Reading a minibinder interface through its variants

The target is an SRPBCC family protein from Cyanophyceae.

Target sequence: MLGTFQSSHLRIEVPATADQLREYLTQPAQLRQWLWPLQIQTTGDRLQVGDTFSSEFLWLKLEHRVELLTAERLVLVLRQAIEGWQEWSWGEGWVQSCIEGVTPLPLELGQTFLLWRLKSVLSETVAS

Starting minibinder sequence: QGLYDQYEEWVEDNGLDPSLIKTNWNKFKKWRKAEHGLEVDDDDSDEYKVLDAEKDGPLIKKAFGFMAAIAAGPAAFLAYVRAWLASQ

Predicted structure:
């Protein structure tokens, strides 16, 4: 695996409740709404500790394993495209993500894209 | 061997409670810095950068450009990554 160690800690304000954020971060049906065009491969309707799933975009694959899941935190072990880990945490009106690992990818750019996409989708949902 | 695999071995080797992920990970990072002769920084501010449309518009544009480069194929992706790295 080629790449460099990267660390990126990003936070974004979103117009969503903590419950909505939990749904959008832990339920595959909701994940698919904002992770597009990344395709996710899961076997259940709700993430649980010990579950594995993948996200794929063309030739890029990122394997995830759920290491910790509470009402306000999600910790994932990452393999393949990123070798490391990711922590999500959230509350009323905010979400943040920490990714640390070895990857050839520009980690901050991928994280920025996904956080911005999540905010955009939640902004449309609140308007309903 | 991936970094998280090294972490898991380190936790097991040190007899730590694996359920204490945040605590163990922070100890592991400090241990790795010391093991490799790096200065151990006691600054505990792993502060999050707040992403904001007015301040971070260029970064957001670059992030979407990165996704577009991936969609354009491996050659375009590599060119984009090289340009990004050169700009850092």
């Amino acid at each position: 695996m080629l790449g460099t160690f990267q660390s990126s800690h990003l936070r974004i304000e979103v117009p969503a409740t903590a419950d909505q954020l939990r749904e959008y971060l832990t339920q595959p049906a909701q994940l698919r709404q904002w992770l597009w065009p990344l395709q996710i491969q899961t076997t259940g309707d709700r993430l649980q500790v010990g579950d594995t799933f993948s996200s794929e975009f063309l030739w890029l694959k990122l394997e995830h394993r759920v290491e910790l899941l509470t009402a306000e935190r999600l910790v994932l072990v990452l393999r393949q495209a990123i070798e490391g880990w990711q922590e999500w945490s959230w509350g009323e009106g905010w979400v943040q993500s920490c990714i640390e690992g070895v990857t050839p990818l520009p980690l901050e750019l991928g994280q920025t894209f996904l956080l911005w996409r999540l905010k955009s989708v939640l902004s449309e949902t609140v308007a309903s | 061997q991936g970094l998280y695999d090294q972490y898991e071995e380190w936790v097991e080797d040190n007899g730590l409670d694996p359920s204490l992920i945040k605590t163990n990970w922070n100890k592991f990072k400090k241990w790795r810095k010391a093991e490799h002769g790096l200065e151990v920084d006691d600054d505990d501010s792993d502060e999050y950068k707040v992403l904001d449309a007015e301040k971070d518009g260029p970064l957001i544009k670059k992030a979407f450009g990165f996704m577009a480069a991936i969609a354009a194929g491996p050659a375009a992706f590599l060119a984009y990554v090289r340009a990004w790295l050169a700009s850092q």

Nothing here is measured in a lab: every structure and every outcome is a computed prediction.

What does p.Gly2Ser/p.Ile70Leu do to the starting binder? The prediction stays about level, so the start remains the running best. Ser2 only grazes target Glu83, as glycine does. In helix 3, Leu70 meets the same target residues as isoleucine, Phe57, Trp59 and Leu60, suggesting that this greasy patch accepts either shape.

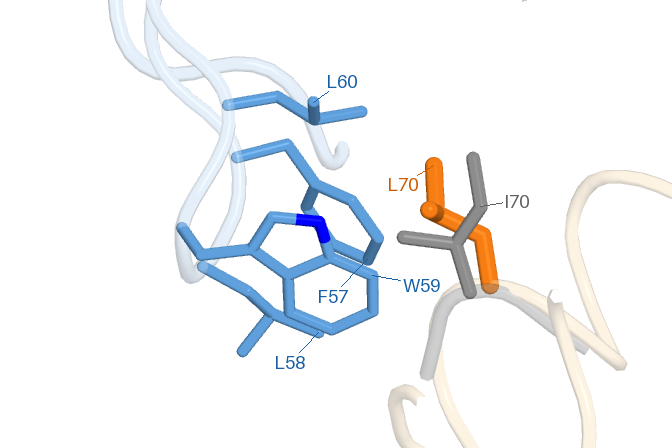
The p.Ile70Leu site, with the old side chain gray, the new one orange, and target Phe57, Leu58, Trp59 and Leu60 blue. These views use one predicted model apiece and draw its polar contacts as dashes; the text counts only contacts that most of the models share.

How does p.Leu3Ile, in helix 1, fare? It comes out ahead in the prediction and becomes the running best. Leu3 rests on target Phe5, whereas Ile3 lies against target Val102 and makes a backbone hydrogen bond to Glu83. Binder Tyr4 gains a similar bond, and binder Trp25 trades its hydrogen bond to target Glu100 for contact with Gly84 and Gly101. The benefit may come from this whole region settling differently.

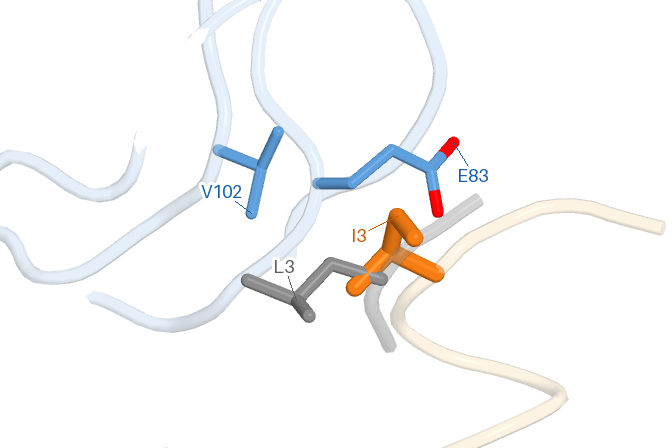
The p.Leu3Ile site by target Glu83 and Val102, with the old binder laid onto the new pose.

Does p.Val81Ala in helix 4 matter here? The variant roughly ties with the running best and is set aside. Valine only skims target Pro104 and Pro106, while alanine sits against Pro106, so little packing seems to be at stake.

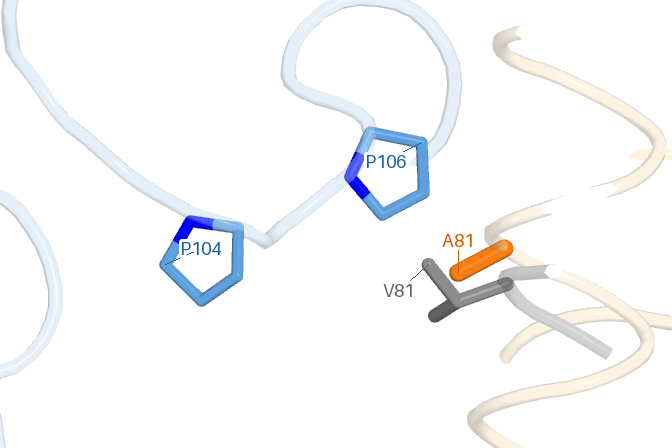
The p.Val81Ala site beside target Pro104 and Pro106.

What happens when p.Phe77Ala removes a ring from helix 4? The result is a better predicted binder, and the substitution is kept. Phe77 touches target Trp59 and Leu105; alanine retains only Trp59, but binder Ile70 gains a backbone hydrogen bond to that tryptophan. Less bulk may let the neighboring backbone approach more favorably.

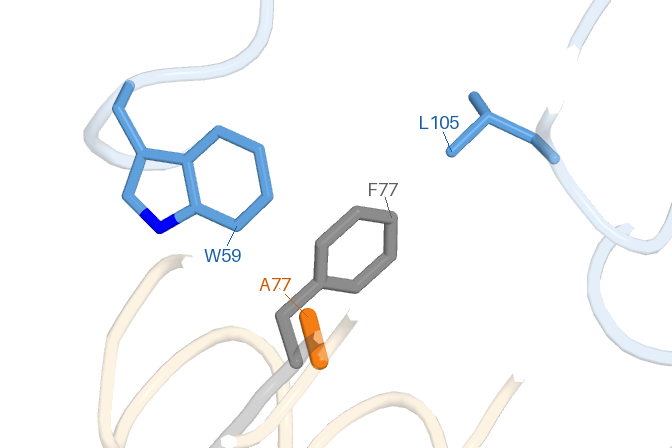
Target Trp59 and Leu105 around p.Phe77Ala.

Where does p.Asn26Arg/p.Arg32Tyr, in helix 2, place the design? It moves ahead in the prediction, and both substitutions carry forward. Asn26 hardly reaches target Glu100, but the longer, positive arginine forms a salt bridge with it, replacing the one from binder Lys29. Position 32 leans on target Phe5 before and after. The new bridge is a plausible cause, though neither substitution is tested alone.

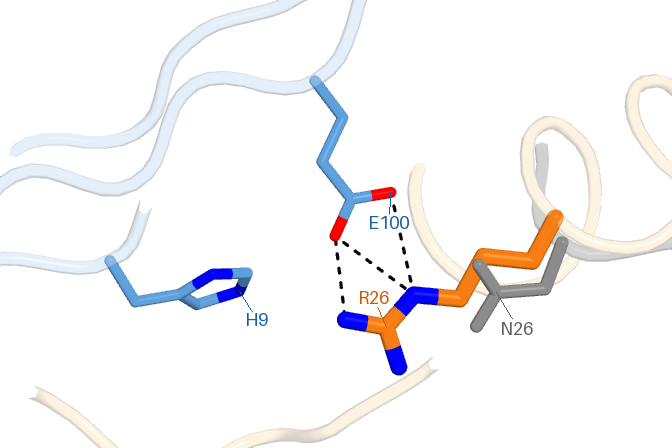
The p.Asn26Arg site with target His9 and Glu100.

What comes of p.Tyr4Ile in helix 1? Predicted binding is much the same, and Tyr4 stays. Isoleucine preserves the contacts with target Val77, Arg79 and Gly84 and the backbone hydrogen bond to Glu83, which it also presses against. The aromatic ring appears dispensable.

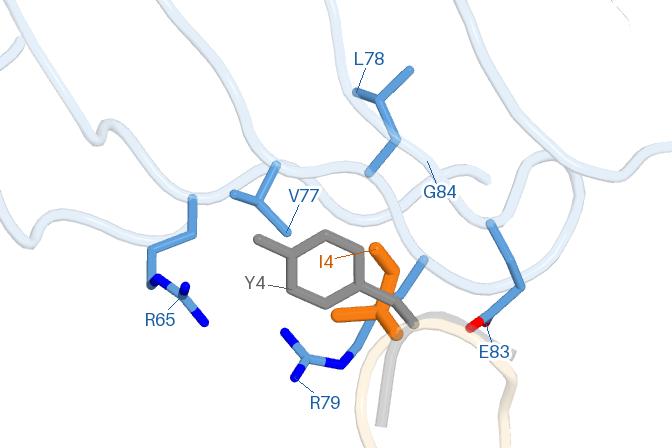
The p.Tyr4Ile site among target Val77, Arg79, Glu83 and Gly84.

How does the same helix respond to the shorter acid of p.Glu8Asp? The prediction hardly moves, and the running best stands. Glu8 forms salt bridges with target Arg65 and Arg79, whereas aspartate merely brushes Arg79. Those bridges seem to add little, perhaps because pairing charges costs them favorable contact with water.

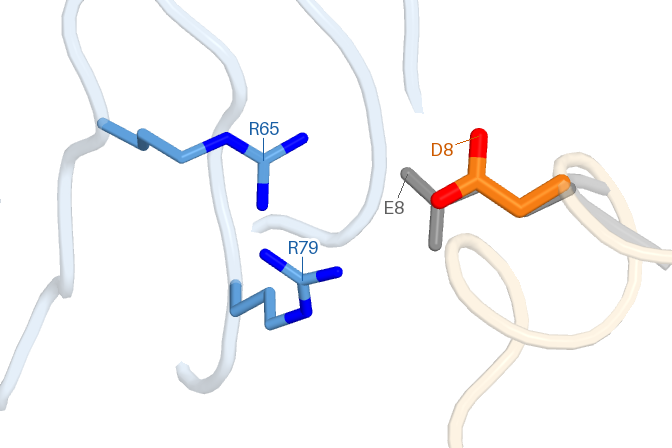
Target Arg65 and Arg79 near p.Glu8Asp.

And p.Glu8Pro at that position? This variant falls behind in the prediction and is dropped. Proline has no lasting contact with the target, and binder Ile3 loses its backbone hydrogen bond to target Glu83. Since aspartate gives up the salt bridges without penalty, the likelier cause is that proline, lacking an amide hydrogen, disturbs helix 1.

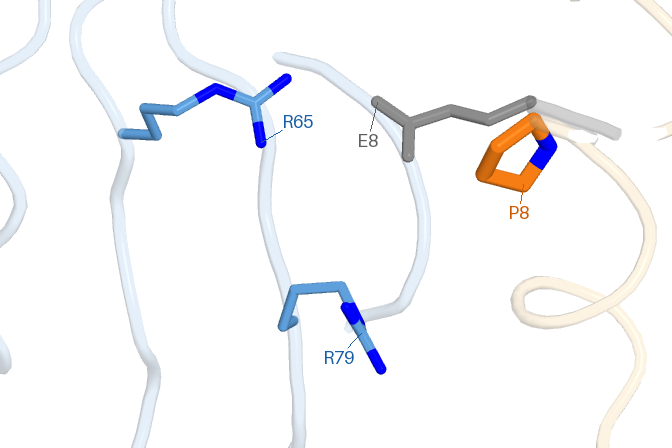
Target Arg65 and Arg79 near p.Glu8Pro.

What is the effect of p.Met67Val in helix 3? It is about as good a predicted binder as the running best, which keeps Met67. Both side chains contact target Pro37, Phe57 and Phe113, so a smaller hydrophobic residue seems sufficient, even though binder Phe64 loses touch with target Arg117.

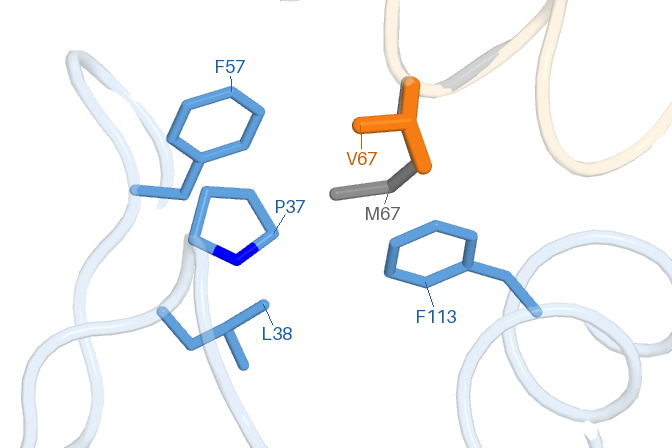
The p.Met67Val site among target Pro37, Leu38, Phe57 and Phe113.

What if p.Ile3Lys puts a charge into helix 1? The two designs come out about even in the prediction, and Ile3 remains. Lysine keeps the backbone hydrogen bond to target Glu83 and the contact with Val102, presumably through its hydrocarbon stem. That shared arrangement, absent with leucine, may matter more than isoleucine's particular shape.

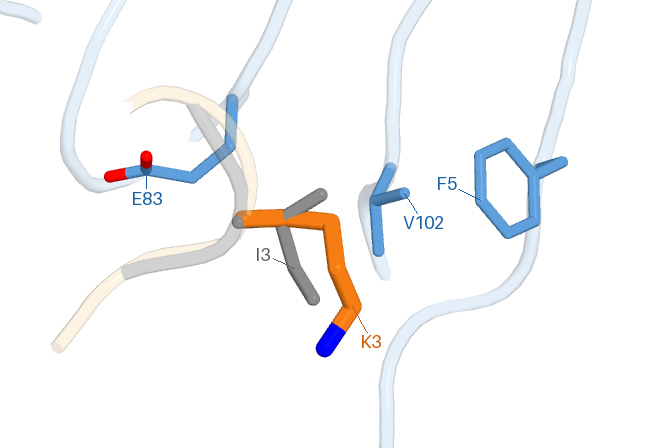
The p.Ile3Lys site with target Phe5, Glu83 and Val102.

How does p.Lys33Arg in helix 2 compare? It comes out far behind in the prediction and is discarded. Lys33 lies against target Phe5, while arginine finds no stable partner. Binder Trp25 and Lys29 regain bonds to target Glu100, but binder Tyr4 loses its hold on target Glu83 and Gly84, and binder Glu8 its bridge to target Arg79. Despite the conserved charge, the broader side chain may shift how both helices sit.

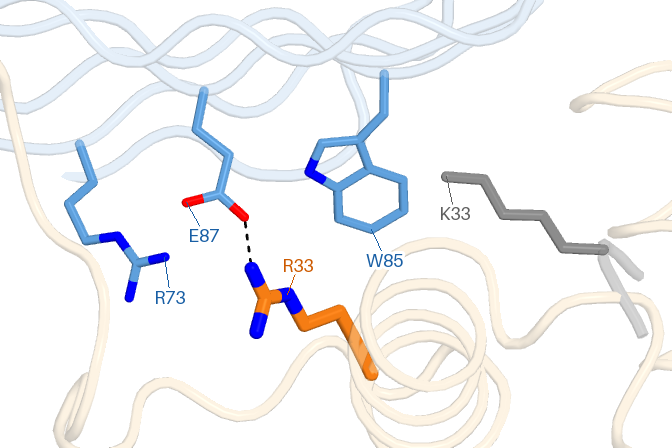
The p.Lys33Arg site with target Arg73, Trp85 and Glu87, the old binder laid onto the new pose.

What about p.Lys22Val, also in helix 2? It makes a much poorer predicted binder, so Lys22 stays. Both residues touch target Trp85, and the contacts do not explain the drop. Valine's short reach or its low preference for helices could contribute.

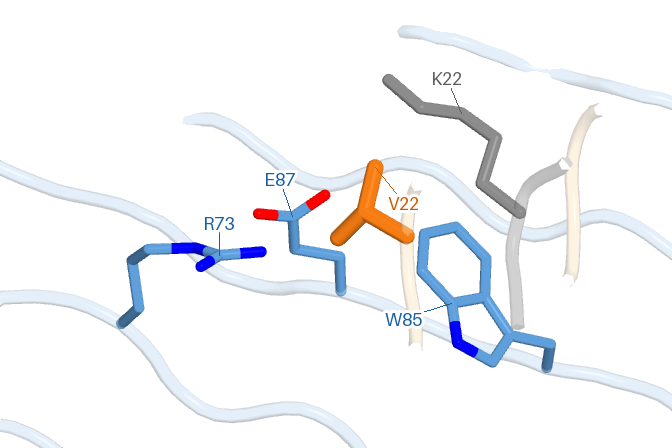
Target Arg73, Trp85 and Glu87 around p.Lys22Val.

What follows from p.Leu51Tyr/p.Ala63Val, in a loop and helix 3? The pair trails in the prediction and is not kept. Tyr51 preserves leucine's backbone hydrogen bond to target Arg11 and its contacts with Ile12 and Thr112. Val63 keeps target Leu109 and Phe113 but loses Thr112. Nearby, binder Leu59 slips from target Glu108 and Thr112 to Leu109, and binder Ala53 leaves target Trp116. Added bulk may displace helix 3, but either substitution could be responsible.

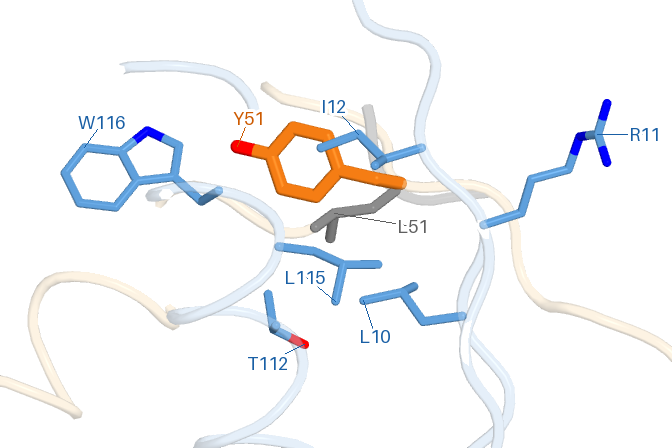
The p.Leu51Tyr site among target Arg11, Ile12, Thr112 and Trp116.

How does p.Val81Ala behave in the present running best? It comes out ahead in the prediction and is adopted. Valine contacts target Pro106, while alanine meets Leu105 as well. Binder Phe66, Leu78 and Tyr80 also reach target Gly110, Pro104 and Leu109, respectively. The same substitution is neutral alongside Phe77, so helix 4 may settle closer only when both positions are small, although the helix 2 substitutions also distinguish the backgrounds.

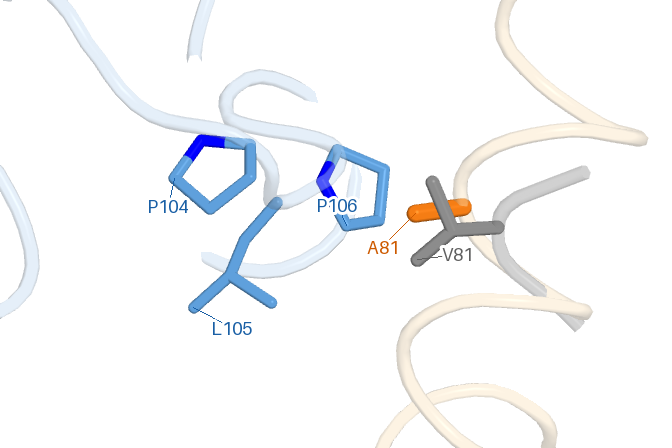
The p.Val81Ala site beside target Pro104, Leu105 and Pro106.

Does p.Trp84Tyr, further along helix 4, change things? The prediction is essentially unchanged, and Trp84 is retained. Either ring covers target Pro106 and Leu109. Tyrosine adds a hydrogen bond to target Glu108, which may simply replace one to water.

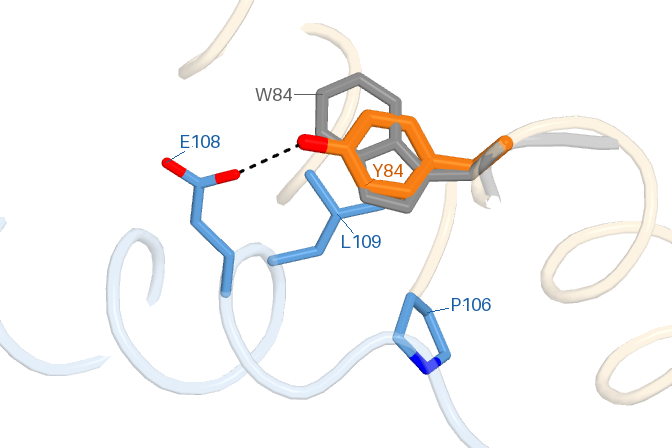
Target Pro106, Glu108 and Leu109 around p.Trp84Tyr.

How does p.Glu47Pro/p.Phe64Trp turn out? It is a poorer predicted binder and is left behind. Loop position 47 only grazes target His9 either way. In helix 3, Phe64 spans target Phe113 and Trp116, but tryptophan holds only Phe113. Binder Lys29 also takes over the bridge to target Glu100 from Arg26. An oversized ring or a stiffened loop could be at fault; this variant cannot separate them.

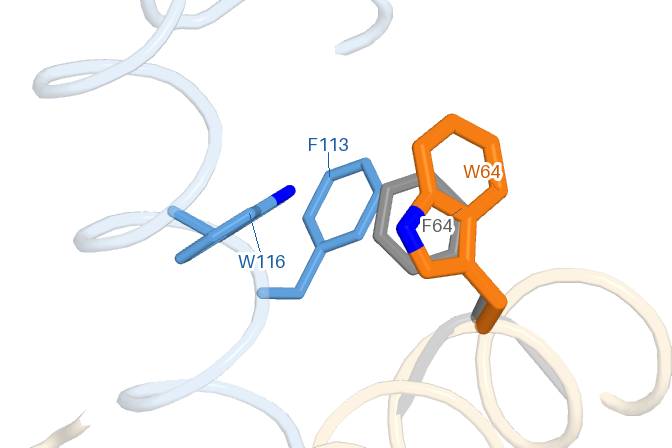
The p.Phe64Trp site with target Phe113 and Trp116.

What does p.Ile21Ala do in helix 2? It lands behind in the prediction, and Ile21 stays. Isoleucine nestles against target Glu67 and Trp85, whereas alanine makes no persistent contact, probably because it is too short to reach.

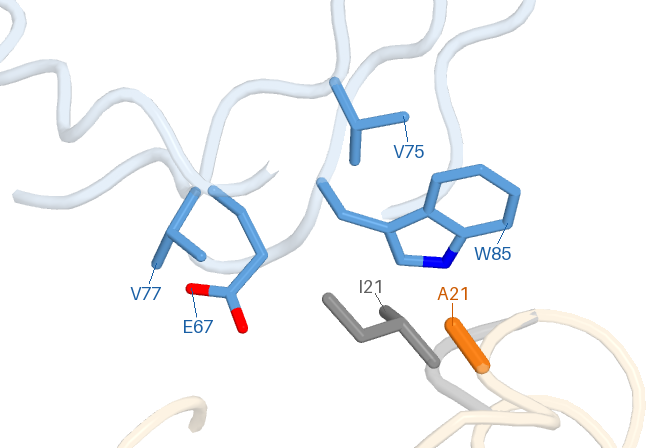
The p.Ile21Ala site among target Glu67, Val75, Val77 and Trp85.

The best design overall carries p.Leu3Ile/p.Asn26Arg/p.Arg32Tyr/p.Phe77Ala/p.Val81Ala. It is a far better predicted binder than the start, and its interface is modelled with confidence.

Final sequence: QGIYDQYEEWVEDNGLDPSLIKTNWRKFKKWYKAEHGLEVDDDDSDEYKVLDAEKDGPLIKKAFGFMAAIAAGPAAALAYARAWLASQ

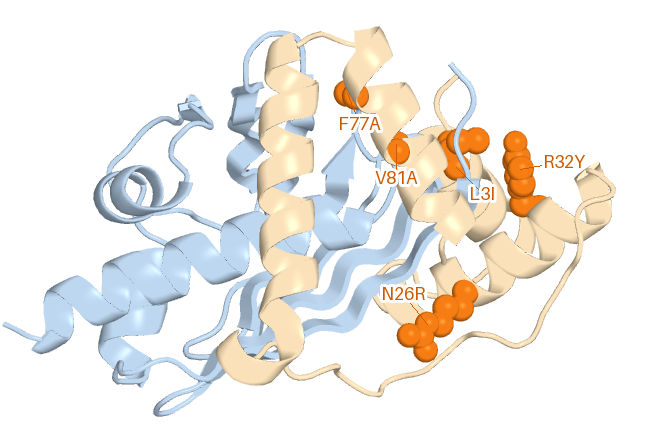
The whole final complex, with the target pale blue, the binder pale orange, and side chains that differ from the start as orange spheres.

Against this target, the predictions favor a binder whose helix 1 makes backbone hydrogen bonds to target Glu83, with isoleucine or lysine at position 3 reaching target Val102. Binder positions 4 and 8 allow some latitude, though proline at 8 is disfavored. Helix 2 is more demanding: the predictions prefer Ile21 and Lys22 against target Trp85, Lys33 against target Phe5, and Arg26 with Tyr32, judged as a pair, facing target Glu100 and Phe5. Valine at 22 and arginine at 33 are the substitutions most worth avoiding, and alanine at 21 also costs.

Elsewhere, the favored models pair the backbone of binder Lys49 and Leu51 with the target strand carrying His9 and Arg11, and lay hydrophobic binder positions 63, 64, 67 and 70 across target Leu109, Phe113, Trp116, Phe57 and Trp59. Similar or smaller hydrophobic residues are tolerated at 67 and 70, while the paired variants that enlarge 51 and 63, or 64 alongside a loop proline, fall behind. In helix 4, the predictions favor alanine at both 77 and 81, against target Trp59, Leu105 and Pro106, and accept either tryptophan or tyrosine at 84.